Designing an antibody Fv against an archaeal glutaredoxin domain

The antibody covers a surface of loops, helices and strand on a glutaredoxin domain-containing protein from unclassified Theionarchaea. The patch includes the cysteine-proline-tryptophan-cysteine motif, exposed hydrophobic side chains and a polar rim. All structures and effects on binding described here are computed, and are best read as plausible estimates that no experiment has tested.

Target sequence: MNYSLDKYTTHVKGENRGNIVMFTLNSCPWCRKTKQLLNTIGVEYSYVDIDCAAREDRQRLMETLEKWNPACIFPTVVINKDQCISGHNQFRIREALEKHQSTVDKEN

Starting Fv: VH: DVQLVESGGGLVQPGGSRKLSCSASGFDFSDYHFHWVRQAPEKGLEWVAYIPLGSSFQYYADTVKGRFTISRDDPKNTLFLQMTSLRSEDTAMYYCVRQDQEGDTSLMDFWGQGTTLTVSS VL: DIVMTQATSSVPVTPGESVSISCRSSKSLVNRDGNTYLYWFLQRPGQSPQLLIYRASNRASGVPDRFSGSGSGTAFTLTISRLEAEDVGVYYCMQGFKALRTFGAGTKLELK

This is the structural model for those sequences.
């Protein structure tokens, strides 16, 4: 499970506003819009395009997603291994980043 | 206008096979997820199968798992349900259903008119 | 599997009255994302199902405001105020909490 996630994770450099991991499909327009949003904001995040994984690894990646979001909505954004945001929800994503910006500032 | 048109139903014998089709128009087929939902005569709705955009995986109801296969042909704007080892309890109206993924919601927002499958000797 | 229960199978109605339809789930439909994945559909006689309510309380596009959804966790209600004759048909609840969807058995509204 962790091996498959590490193998297929793409890291995007940016400002650290917490641990941000997205479960995505490369073919999904809303997943691309969410990546564009995070890139425009300039935050550090990671993502896994499940449809780009080898067929034998896709089931394990989906099982990982199901633990966070049983509805398997794309994208799913997981912040700090805690908060889960389903779909391209710009308001909730920005709200979460502002909350986690305060947390990161305290740690620094 | 959004349209979903199912076809391929009809009469089939128990143990037989049938492939249902759903032709879509009025929207970008490749950007959506799809379901099959069925309704036996005088009965309620039963979810059957799901395929996301990109066809990377599929989910099935336990009642059809191993016998039915959902697939899609995005260049042809067509959804399929390949059915094998058919039983009398598979007799139903079969609906093609679009799942809208606009924004932060996933809605089963548009249903076809259905095609009737009858499994009878 | 999440079992969806609509205890009432049929309700005789008169236009103008207010009507409530109940649905219960065997498991909480509140997702980790804070949303409640309960949906309502109407199937009018001879027609395909139509989405009415998503995520427990949100009206789908084009649905009149006389339809309202409420409830939390495992117990849900669809309320129709000032019922109109075209509101007759079968109402289904559905869970979208898991990718494997399940429907209730339906509640039929029919004119007295």

Numbering runs sequentially along each chain and follows no antibody convention. Antibody residues are labelled heavy or light. Each mutant is made from, and compared with, the best design so far, called the template.

1. Heavy D31→G, heavy G103→N and light R101→N are predicted to impair binding. Heavy N103 in CDR-H3 rests against target W30, but heavy D104 next door loses its hydrogen bond to target N89. The other two positions give up faint contacts with target P29 and A71. The added side chain may disturb the loop, though its effect is not isolated.

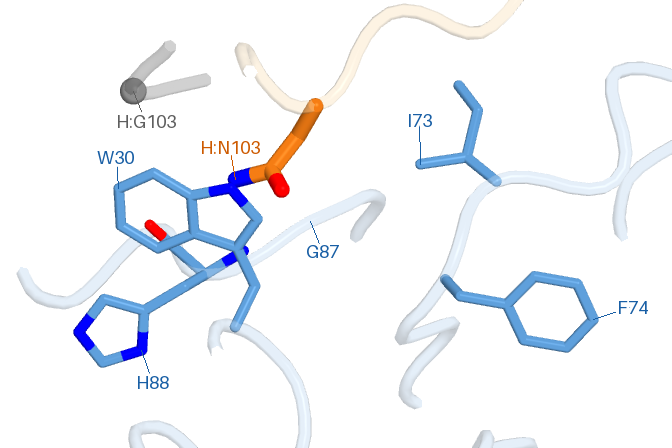
Heavy G103→N near target W30, G87 and H88, with the old binder overlaid on the new pose; the old side chain is gray, the new one orange and target residues blue. Dashes in these pictures mark polar contacts in a single prediction; only those that persist from model to model count as bonds in the text.

2. With heavy F57→M, G103→I and D104→Q, predicted affinity decreases sharply. In the template, heavy F57 in CDR-H2 lies against target M62 and F74, while heavy D104 bonds to target N89. The mutant cannot be placed reliably, so no new contacts can explain the result.

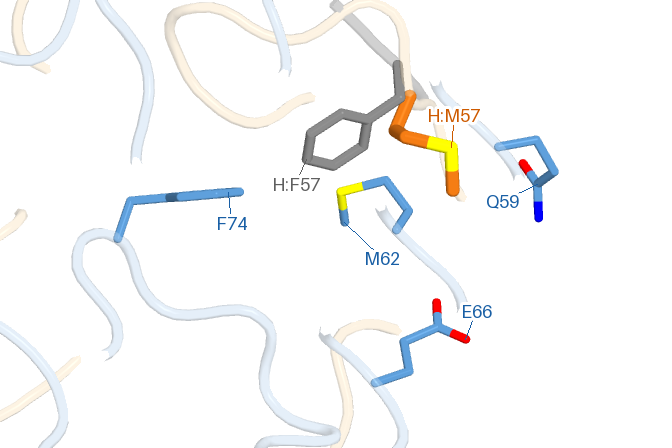
Heavy F57→M near target M62 and F74, with the mutant overlaid on the template's pose.

3. Heavy F57→A, heavy D104→P and light F97→Y weaken the modelled interaction. Alanine still reaches target M62 but not F74, and proline cannot reproduce the bond to target N89. Light Y97 keeps the contact with target P70 and the main-chain bond to A71, making the heavy substitutions the likelier cause.

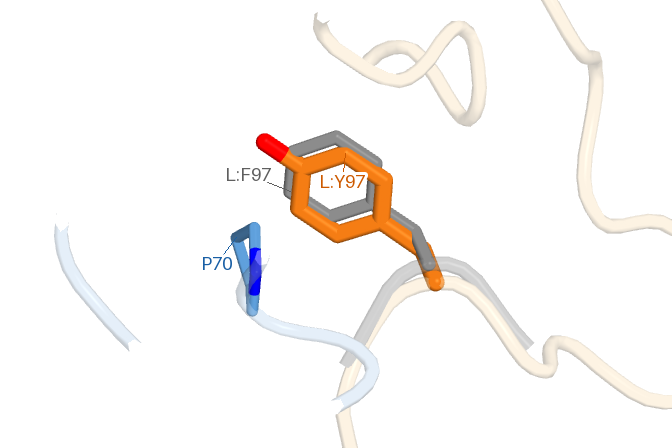
Light F97→Y beside target P70.

4. The mutant with heavy F57→Q, Y59→W and D104→E is far inferior by the score. The longer heavy E104 trades the bond to target N89 for a salt bridge with R92 and contact with S86. Heavy W59 reaches target C72 but drops the bond to E66, and heavy Q57 misses target F74. A new salt bridge does not guarantee a net gain.

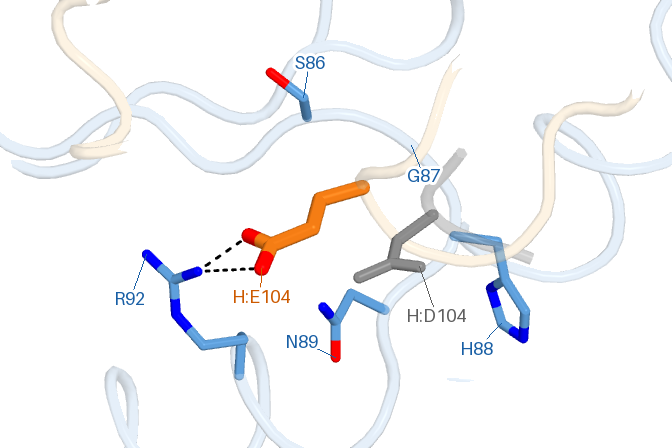
Heavy D104→E near target S86, N89 and R92.

5. Heavy S56→I, heavy G103→N and light D33→W are predicted to be very harmful. Light D33 in CDR-L1 had fitted against target C84 and S86, hydrogen bonding to S86 and, through its backbone, to R92. Tryptophan may be too bulky there, but without a dependable pose this remains conjecture.

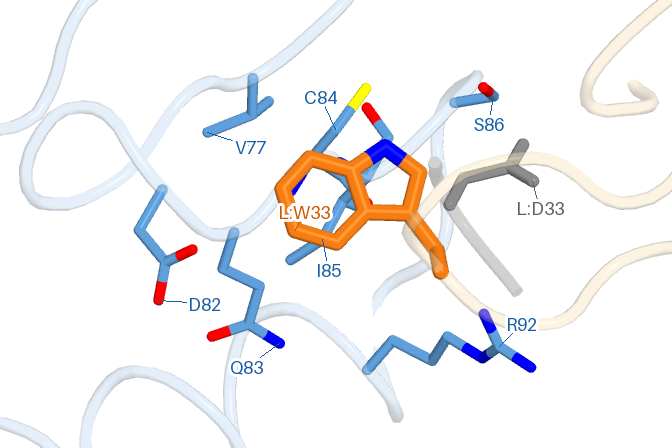
Light D33→W near target C84, S86 and R92, with the mutant overlaid on the template's pose.

6. When heavy F57→M, G103→P and D104→N are combined, the modelled interaction gets much weaker. Methionine retains target M62 but not F74. Proline presses against target G87 and H88, while heavy N104 only grazes N89 and heavy E102 leaves target W30. Asparagine is close to aspartate in size, so the lost bond may reflect missing charge or a loop stiffened by proline.

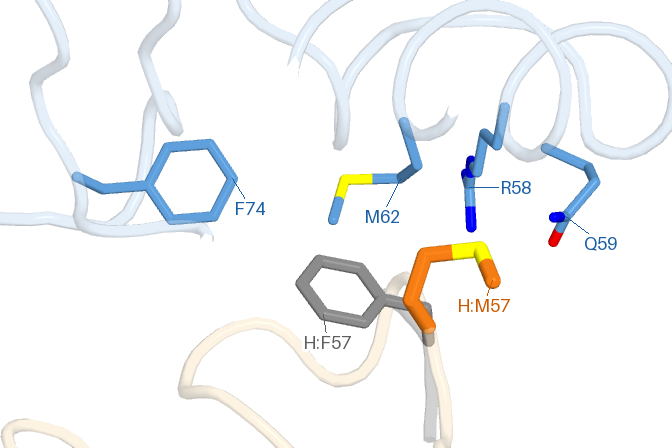
Heavy F57→M near target M62 and F74.

7. Heavy L53→V, Y59→N and S106→A leave predicted affinity essentially unchanged. The shorter valine keeps target S27 but loses C28, and heavy position 106 still just brushes target I73. Heavy N59 abandons both target M62 and E66, suggesting that the tyrosine's contacts are dispensable.

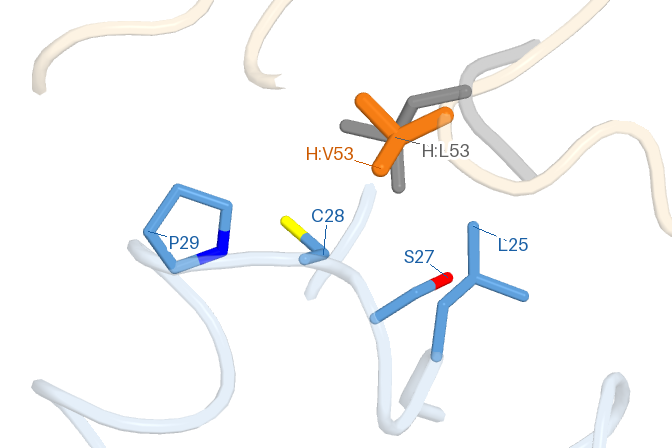
Heavy L53→V beside target S27 and C28.

8. Heavy E102→Y, heavy D104→Q and light G96→I are predicted to impair binding severely. Tyrosine keeps the contact with target W30, but glutamine fails to bond to N89. Light I96 in CDR-L3 now bears on target A71, and the whole pose shifts, costing CDR-H2 its contacts with target S27, C28 and F74. The added bulk may push the antibody out of register.

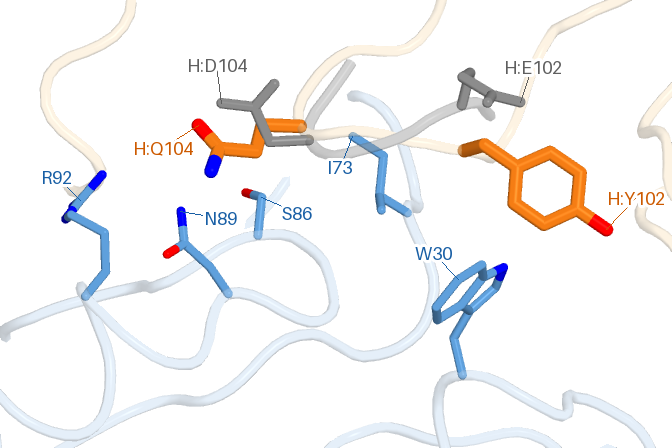
Heavy D104→Q and E102→Y near target W30, I73 and N89, with the old binder overlaid on the new pose.

9. Heavy D31→E with light G96→M is inferior by the score. Glutamate loses a faint contact with target P29, methionine skims A71 as glycine did, and heavy F57 gains target L25. These small differences do not explain the decline.

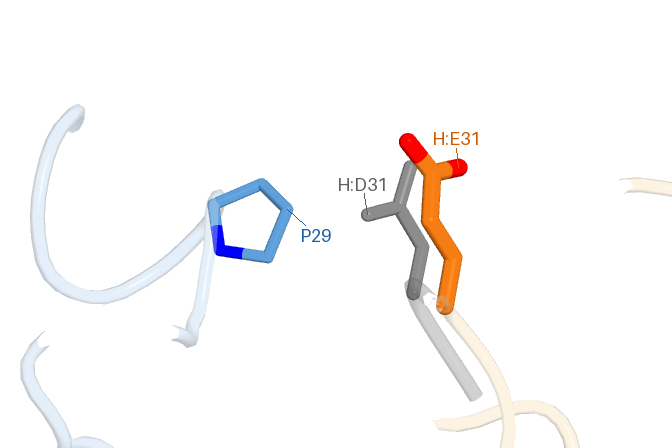
Heavy D31→E near target P29.

10. Predicted affinity decreases greatly with heavy D104→P, light Y37→L and light A60→F. Proline touches target N89 without bonding to it, leucine loses the ring's contact with target I73, and light position 60 stays clear of the target. Light N31 and D33 also lose their bonds to target N69 and S86, so the tyrosine may help position CDR-L1.

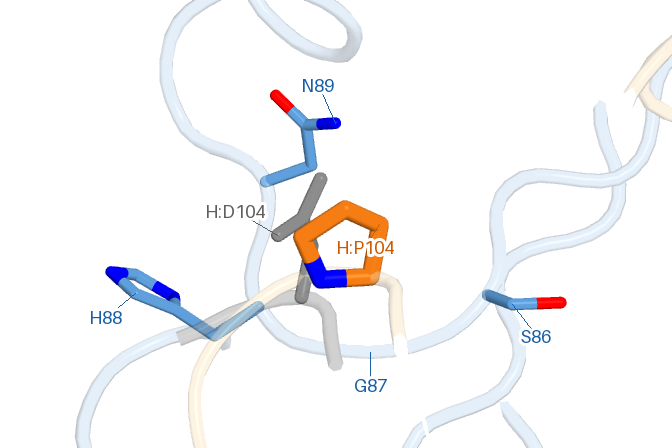
Heavy D104→P near target H88 and N89.

11. Heavy P52→Y and L53→P are predicted to improve binding, and both enter the template. Heavy P52 had no stable contact, whereas tyrosine lies against target L25 and F74 and bonds to the backbone of C72. Heavy P53 replaces leucine's packing on target S27 and C28 with a bond from its own backbone to S27. Heavy F57 leaves target F74 and gains L25, I50 and R58. A ring tipped with a hydroxyl seems suited to this hydrophobic patch with exposed backbone, although neither substitution is tested alone.

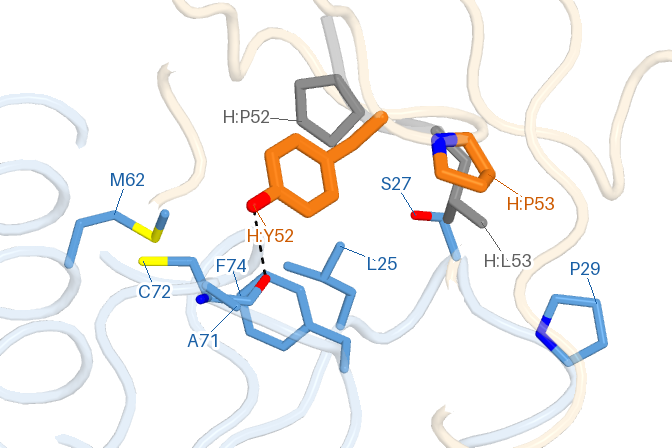
Heavy L53→P and P52→Y near target L25, S27, C72 and F74.

12. Heavy F57→A, E102→D and S106→V are predicted to be harmless but bring no gain. Alanine keeps only target M62 of the ring's broad footprint. Valine meets target I73, heavy D102 stays marginal to target W30, and heavy Q101 gains bonds to target W30 and F74. Either these gains compensate or the ring matters less than its contacts suggest.

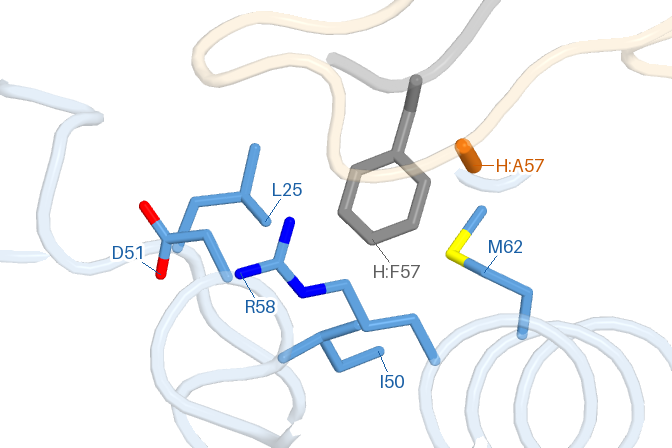
Heavy F57→A near target L25, I50, R58 and M62.

13. With heavy S55→N, light D33→W and light N35→I, the modelled interaction gets far weaker. Tryptophan spreads over target W68 and D82 to C84 and bonds to the W68 backbone, but forfeits the bonds to S86 and R92. Light N31 loses target N69, and neither of the other new side chains engages the target. More contact area apparently cannot replace this polar network.

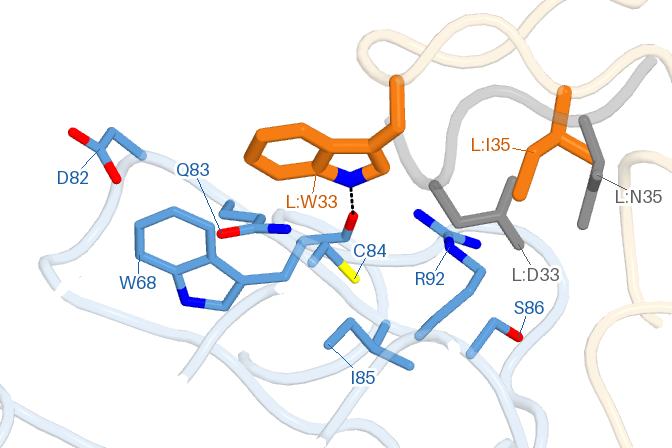
Light D33→W and N35→I near target W68, C84, S86 and R92.

14. Heavy F57→Y and light D33→E are about equal to the template by the score, and are not retained. Unlike tryptophan, glutamate preserves the bond to target S86, adding another to its backbone and a salt bridge with R92. Losses may offset this: heavy Y57 touches only target M62, and light N31 and Y37 release target N69 and I73.

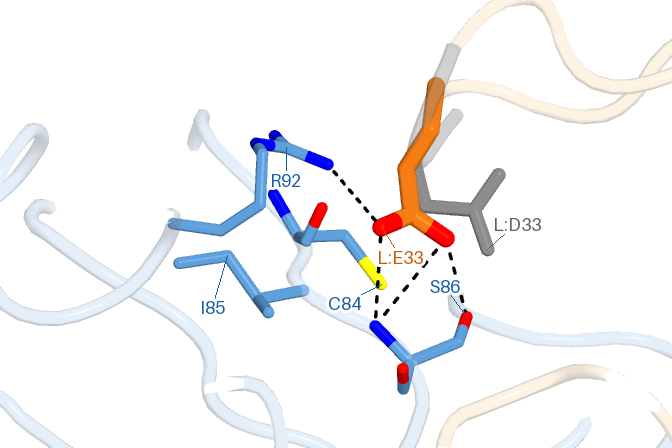
Light D33→E beside target C84, S86 and R92.

15. Heavy S55→H, heavy E102→Q and light F97→V decrease predicted affinity. Heavy position 55 remains out of contact, and glutamine loses a slight touch on target W30. Valine keeps the main-chain bond to target A71 but no longer covers P70. Aromatic rings stack well on proline, so this loss plausibly contributes.

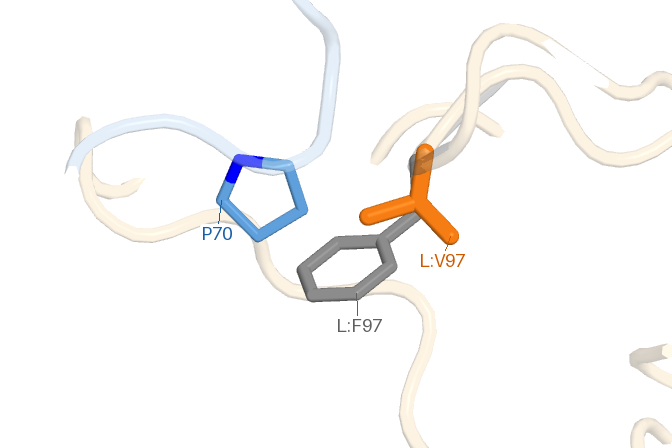
Light F97→V beside target P70.

16. Heavy S56→A, light N35→Y and light A99→P increase predicted affinity, and all are carried forward. Alanine gains a nonpolar contact with target L25. Where asparagine only brushed target R92, the longer tyrosine bonds to N89. Proline exchanges a main-chain bond with target P70 for packing against A71 and C72, perhaps also stiffening CDR-L3. Heavy G103 gains a main-chain bond with target H88. The credit cannot be divided among the substitutions.

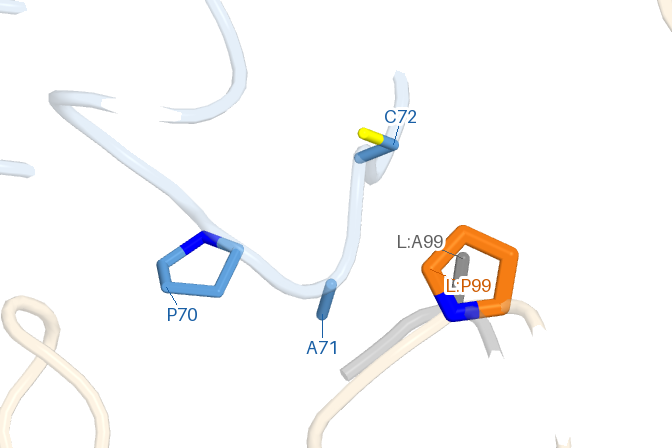
Light A99→P beside target P70, A71 and C72.

17. Heavy E102→D, heavy S106→V and light K98→R make no appreciable difference to predicted binding, so the template stands. Valine again meets target I73, and arginine stays marginal to P70 and A71, as lysine was. Heavy Q101 engages target W30 as the shortened heavy D102 withdraws, while light Y35 loses its bond to target N89. Gains and losses appear to cancel.

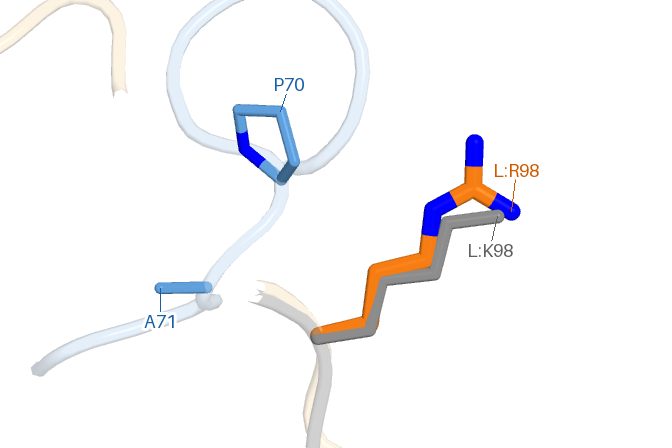
Light K98→R near target P70 and A71.

The best design is mutant 16, carrying heavy P52→Y, L53→P and S56→A with light N35→Y and A99→P. It is far superior to the starting Fv by the score, and its interface is modelled with confidence.

Final Fv: VH: DVQLVESGGGLVQPGGSRKLSCSASGFDFSDYHFHWVRQAPEKGLEWVAYIYPGSAFQYYADTVKGRFTISRDDPKNTLFLQMTSLRSEDTAMYYCVRQDQEGDTSLMDFWGQGTTLTVSS VL: DIVMTQATSSVPVTPGESVSISCRSSKSLVNRDGYTYLYWFLQRPGQSPQLLIYRASNRASGVPDRFSGSGSGTAFTLTISRLEAEDVGVYYCMQGFKPLRTFGAGTKLELK

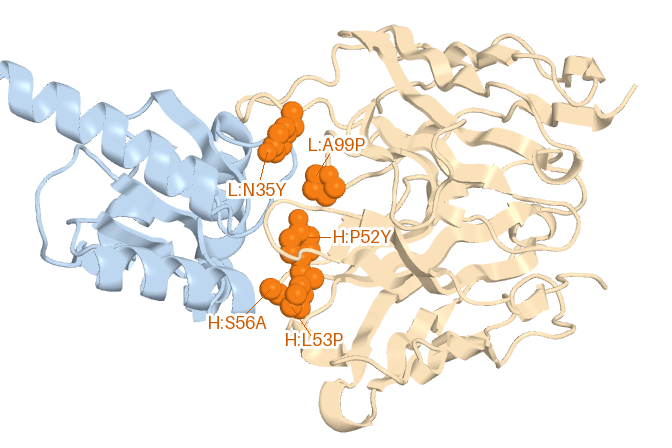
The final complex, with the target pale blue, the binder pale orange and side chains that differ from the start as orange spheres.

The predictions favor covering the hydrophobic patch around target L25, M62 and F74 with CDR-H2: tyrosine at heavy 52, proline at 53 and alanine at 56, supported by phenylalanine at 57, which is replaceable in some combinations. Around target P70 to I73, they favor aromatic rings at light 97 and 37 and proline at light 99.

The polar rim is best served in these models by an acidic residue at light 33 facing target S86 and R92, and by heavy D104 and light Y35 bonding to target N89. Every mutant that replaces heavy D104, heavy G103 or light G96, or puts tryptophan at light 33, is predicted to bind more weakly. Those substitutions always come with others, so individual blame is uncertain, but the predictions favor avoiding them and keeping the glycines where the loops pass close to the target.